# Antibody changes against a plasmid stabilization protein

Target, a plasmid stabilization protein from Pseudomonadota: MPHLTFAVSAQRDLDRLRRFLLEKNPLAAKRATQAIKMHTSALTTAPEMGRPSDTIAGVRELLVPFGDAGYIVRYGYNERRDEVFILRVWHQKETGY

Starting antibody Fv, with heavy (HC) and light (LC) chains each numbered sequentially: VH: QVQLVQSGAEVKKPGSSVKVSCKASGGNVSYFNISWVRQAPGQGLEWMGWIVSFYRLKNYAQKFQGRVIITADESSNTAYMELNSLKSEDTAVYYCAKDRYENTEGTIEGLDLELDIWGQGTMVTVSS VL: DIVLTQTPLSLPVSLGDQASISCRSSQSLDDGYGEDRLHWYLQKPGQSPKLLIYKVSNRFSGVPDRFSGSGSGTDFTLKISRVEAEDLGVYFCSQTDINERITFGAGTKLELK

All structures and binding outcomes here are computed predictions rather than measurements.

## HC F54→I/L57→D and LC G34→R/N99→T

What do these four changes do together? The modelled interaction gets far weaker. In the starting design, HC F54 rests against target R80 and R81, HC L57 against G58 and F85, and LC N99 hydrogen-bonds to R74, while LC G34 only grazes R16. Placing a charged aspartate beside F85 may be costly, but the candidate has no reliable pose, and no single change can be blamed.

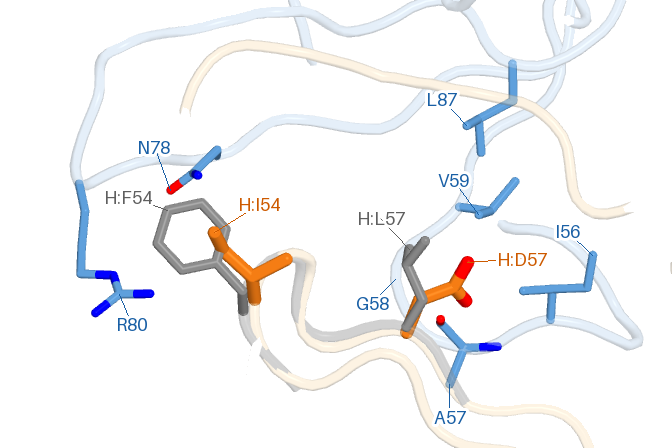
HC L57→D/F54→I laid onto the earlier pose near target G58, R80 and L87, with old side chains gray, new ones orange and target residues blue. The close-ups each come from a single predicted structure, whose polar contacts are dashed; the text follows the consensus of the predictions, so the two can differ.

## HC E105→D

Can this CDR-H3 acid be shortened by one carbon? The change is predicted to be very harmful. E105 lies against target R81, whereas the aspartate candidate finds no dependable pose. The charge is the same, so reach or loop shape probably matters.

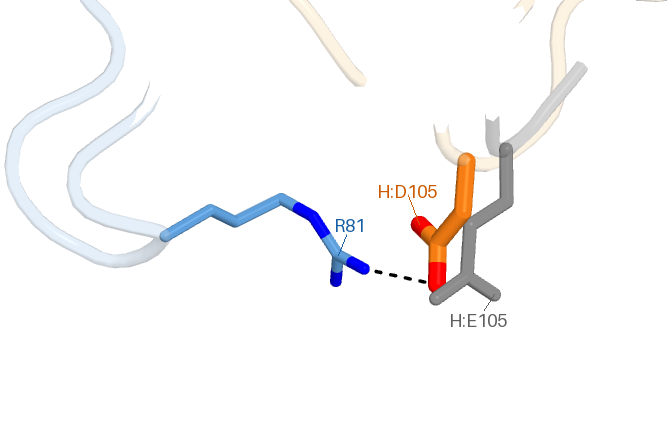
HC E105→D beside target R81.

## HC F54→L

How does leucine fare at this CDR-H2 position? The modelled interaction weakens. F54 packs against target R80 and R81 and makes a backbone hydrogen bond to R80, but leucine only brushes N78 and R81. HC W50 and LC Y33 also lose packing, suggesting a disturbance beyond this site.

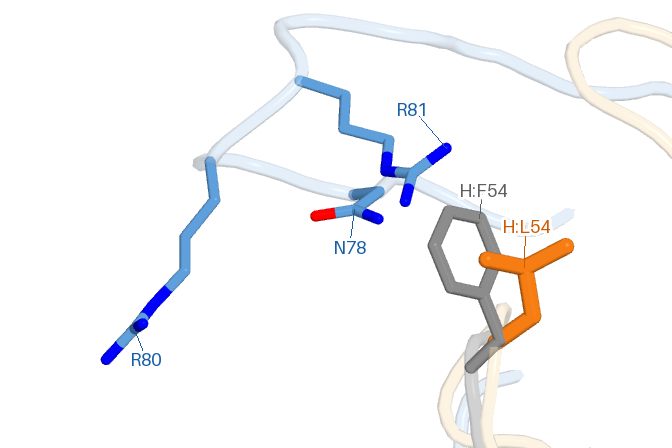
HC F54→L with target N78, R80 and R81.

## HC W50→S

What if this CDR-H2 tryptophan becomes serine? The prediction is a weaker interaction. W50 covers target I56, and serine makes no lasting contact. HC L111 picks up packing on I56, apparently without compensating for the large ring, and HC D112 loses its salt bridge to target R12.

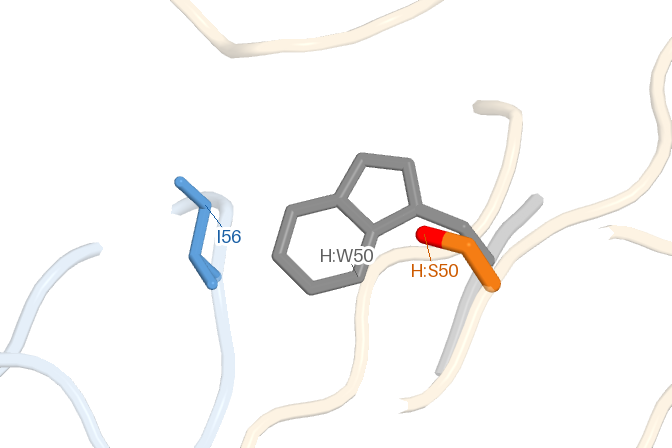
HC W50→S next to target I56.

## HC F54→N/T107→V and LC Y33→P/G34→L

Where does this combination lead? The modelled interaction gets stronger, and the candidate replaces the start as the working design. The clearest shift is in CDR-L1. Y33 lies against target L17, F20 and H91 and bonds to R16 through its backbone; proline instead settles against W90 and E94, with a backbone hydrogen bond to R88.

HC N54 only skims target N78 and R80, HC V107 and LC L34 make no steady contact, and the HC D112 salt bridge to R12 disappears. Proline may stiffen the loop in a useful shape, but the credit belongs to the set.

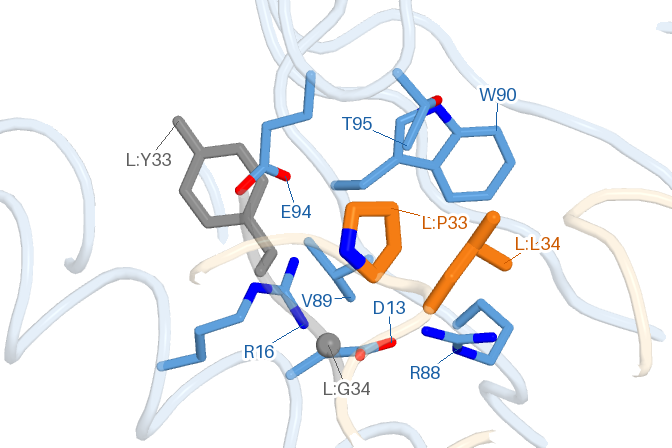
LC Y33→P/G34→L near target R16, R88, W90 and E94.

## HC K58→E

Does reversing this CDR-H2 charge matter? It is predicted to be harmless but no help, so K58 stays. Both residues form a backbone-to-backbone hydrogen bond with target A57, which likely explains why the side chain counts for little.

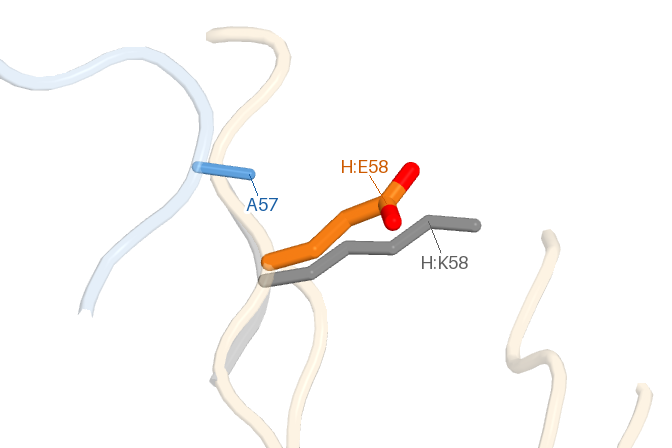
HC K58→E alongside target A57.

## HC I108→V and LC D31→Y/L34→I/E35→G

What comes of altering CDR-H3 and CDR-L1 together? The modelled interaction is much weaker, with no trustworthy pose. In the working design, HC I108 packs against target A7 and F85 and pairs its backbone with V8, while the three LC residues touch the target lightly at most. Valine may fill that nonpolar patch less well, though the LC changes could also be responsible.

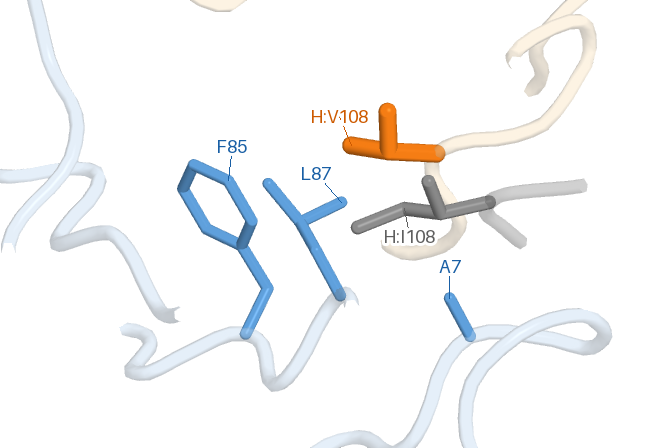
HC I108→V superimposed on the earlier pose, with target A7, F85 and L87.

## HC R56→L

What does a nonpolar residue do at this CDR-H2 site? The predicted interaction is about the same, and R56 is retained. Arginine just grazes target A57 and G58, whereas leucine packs against N78 and R80. HC N54 also gains hydrogen bonds to target R81, and HC L111 meets L87. Why these additions bring no benefit is unclear.

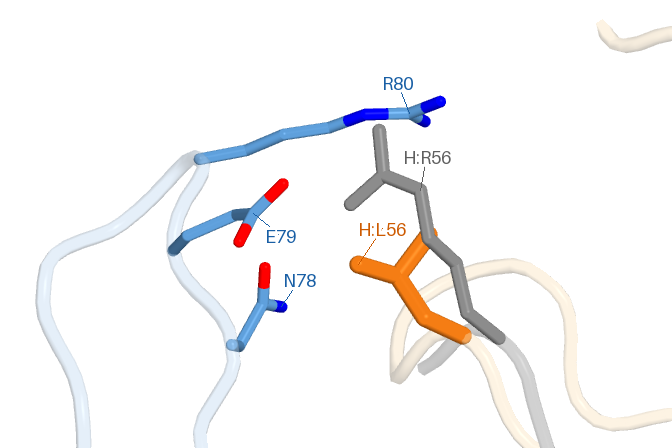
HC R56→L near target N78, E79 and R80.

## HC G106→P/I108→T and LC R37→P/I98→M

How does the design respond to these four changes? They are predicted to be very harmful, and no convincing pose emerges. Threonine puts a polar group where HC I108 meets target A7 and F85. Methionine replaces LC I98, which packs against W90 and bonds to R74 through its backbone. The prolines, replacing HC G106 near R81 and LC R37 near the like-charged R88, could distort their loops. These effects cannot be separated.

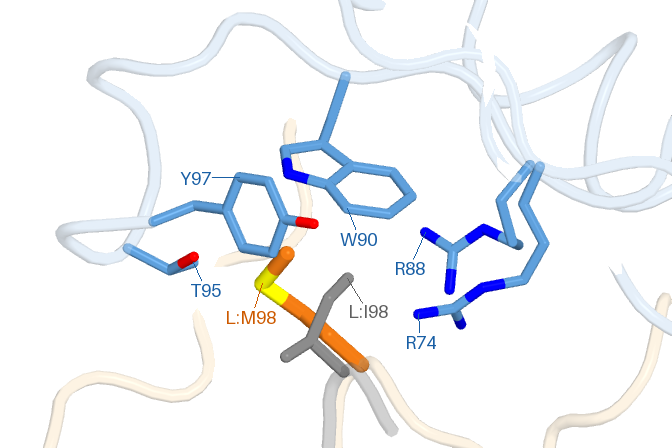
LC I98→M placed on the earlier pose, near target R74, R88 and W90.

## HC unchanged, LC G32→A

What does one added methyl group do in CDR-L1? It weakens the modelled interaction. Glycine makes a backbone hydrogen bond to target R16, while alanine only packs against it. Contacts gained elsewhere do not make up the difference, and the loop may need glycine's flexibility to form that bond.

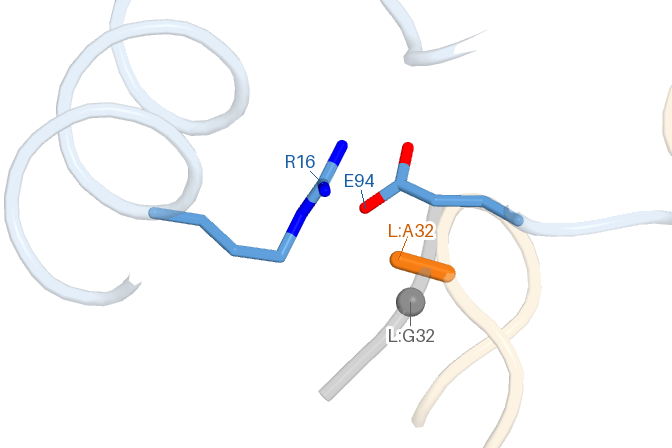
LC G32→A with target R16 and E94.

## HC N59→Q/E105→W/E109→K and LC E100→I

What happens when three glutamates are replaced, along with N59? The set is predicted to be harmful. HC W105 still lies against target R81, and LC I100 against I56, but the glutamates' salt bridges to R81, R74 and R88 vanish. HC K109 keeps its packing on V8 but loses the backbone bond to S9.

HC Q59 improves on asparagine's light touch, bonding to the target T55 backbone and packing against I56, although HC W50 loses contact there. Removing negative charge from an interface rich in target arginines plausibly drives the loss, but no change is isolated.

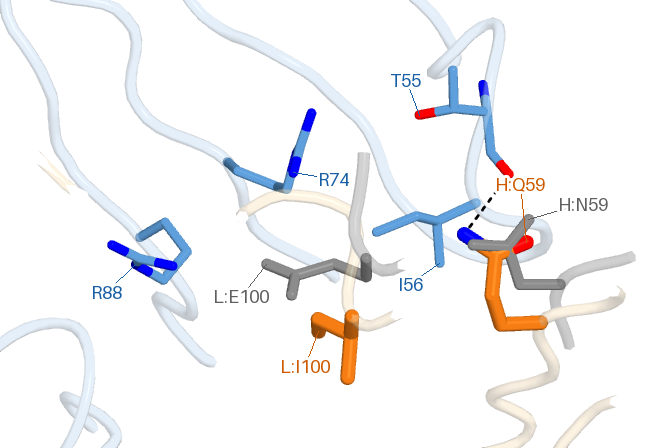
LC E100→I and HC N59→Q near target T55, I56, R74 and R88.

## HC Y55→N

Can a small amide stand in for this CDR-H2 tyrosine? The modelled interaction gets far weaker. Both residues contact target F85, and HC D112 even regains its salt bridge to R12, so the contacts alone do not explain the drop. A broad aromatic ring may simply cover F85 better.

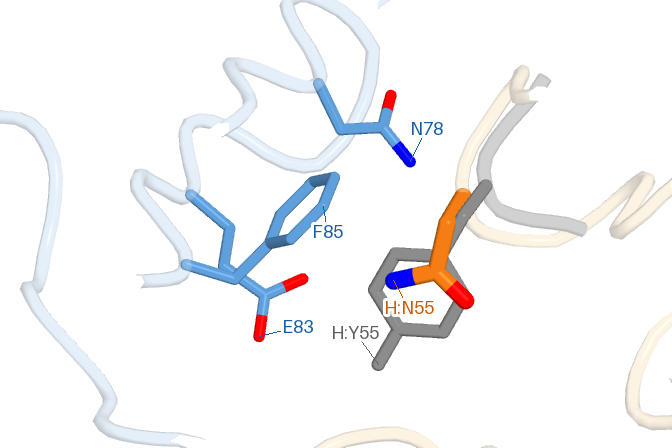
HC Y55→N with target N78, E83 and F85.

## HC Y55→H

And histidine at the same position? This is also predicted to be harmful, though less so than asparagine. Packing against target F85 persists and LC N99 gains a hydrogen bond to R74, but HC E109 loses its backbone bond to S9. The order of tyrosine, histidine, then asparagine fits a preference for a large aromatic side chain.

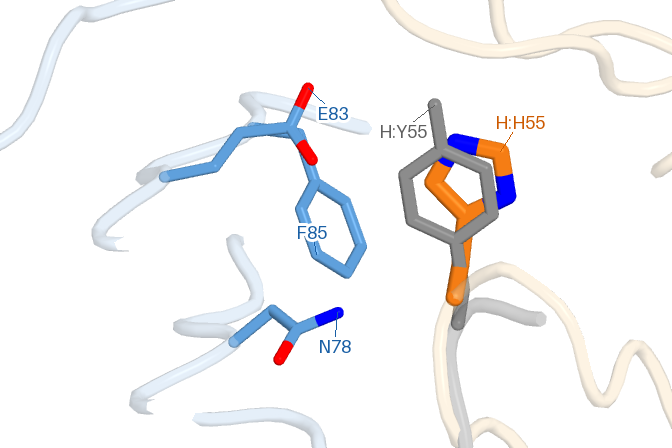
HC Y55→H with target N78, E83 and F85.

## HC N103→F

What does an aromatic ring do at this CDR-H3 position? It is predicted to be helpful, and the candidate becomes the working design. Asparagine has no steady contact, while phenylalanine packs against target L87, probably shielding that nonpolar side chain from water. HC Y55 also gains packing against target N78 and E83, plus a hydrogen bond to E83. The gain comes despite HC E109 losing its packing on V8 and LC P33 its bond to R88.

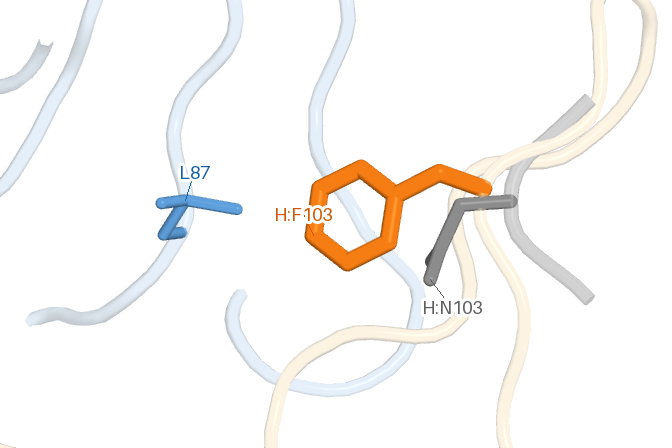
HC N103→F beside target L87.

## HC L57→Y

How does tyrosine compare with this CDR-H2 leucine? The modelled interaction becomes much weaker. Leucine sits against target G58 and F85; tyrosine reaches G58, V59, G76 and L87 but leaves F85. HC Y55 also loses its packing and hydrogen bond with E83. The larger ring seems to upset the local fit, despite bonds gained to target R80 and R88.

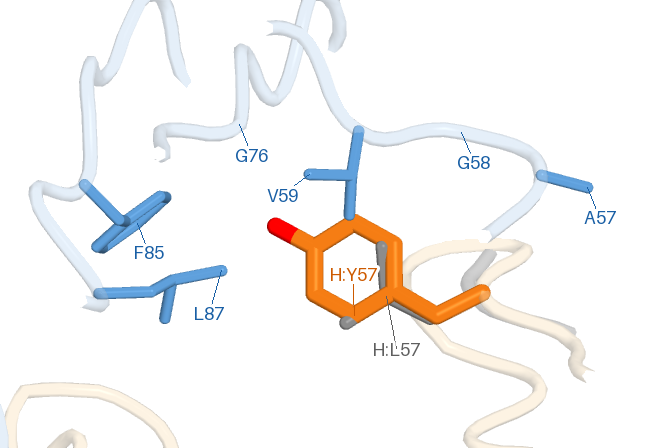
HC L57→Y among target G58, V59, G76, F85 and L87.

## What the predictions favor

The best design carries HC F54→N/N103→F/T107→V and LC Y33→P/G34→L. Its modelled interface is confident, and its predicted interaction is far stronger than the start's.

Its sequence: VH: QVQLVQSGAEVKKPGSSVKVSCKASGGNVSYFNISWVRQAPGQGLEWMGWIVSNYRLKNYAQKFQGRVIITADESSNTAYMELNSLKSEDTAVYYCAKDRYEFTEGVIEGLDLELDIWGQGTMVTVSS VL: DIVLTQTPLSLPVSLGDQASISCRSSQSLDDGPLEDRLHWYLQKPGQSPKLLIYKVSNRFSGVPDRFSGSGSGTDFTLKISRVEAEDLGVYFCSQTDINERITFGAGTKLELK

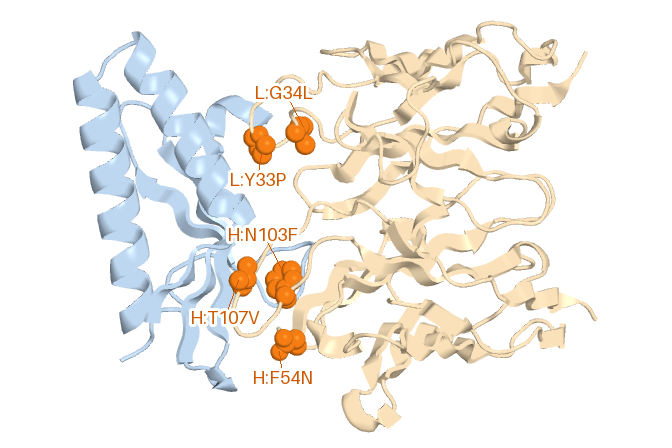
The whole final complex, with the target pale blue, the binder pale orange and side chains that differ from the start as orange spheres.

The predictions favor well-fitted nonpolar cover for target F85, L87 and I56. That means large aromatics at HC 50, 55 and 103, and leucine at HC 57. HC I108 also covers F85, and LC P33 and I98 meet W90, although these three are only changed alongside other residues.

Among polar contacts, the models favor glutamate at HC 105 facing target R81 and, less certainly, at LC 100 near R74 and R88. Backbone bonds from HC 58, 108 and 109 to target A57, V8 and S9 complete the fit, and glycine is preferred at LC 32. HC 56 and 58 tolerate the replacements tried.

The predictions argue against shrinking HC W50 or Y55, shortening HC E105, placing leucine at HC 54 or tyrosine at HC 57, and removing several acids at once from this arginine-rich interface.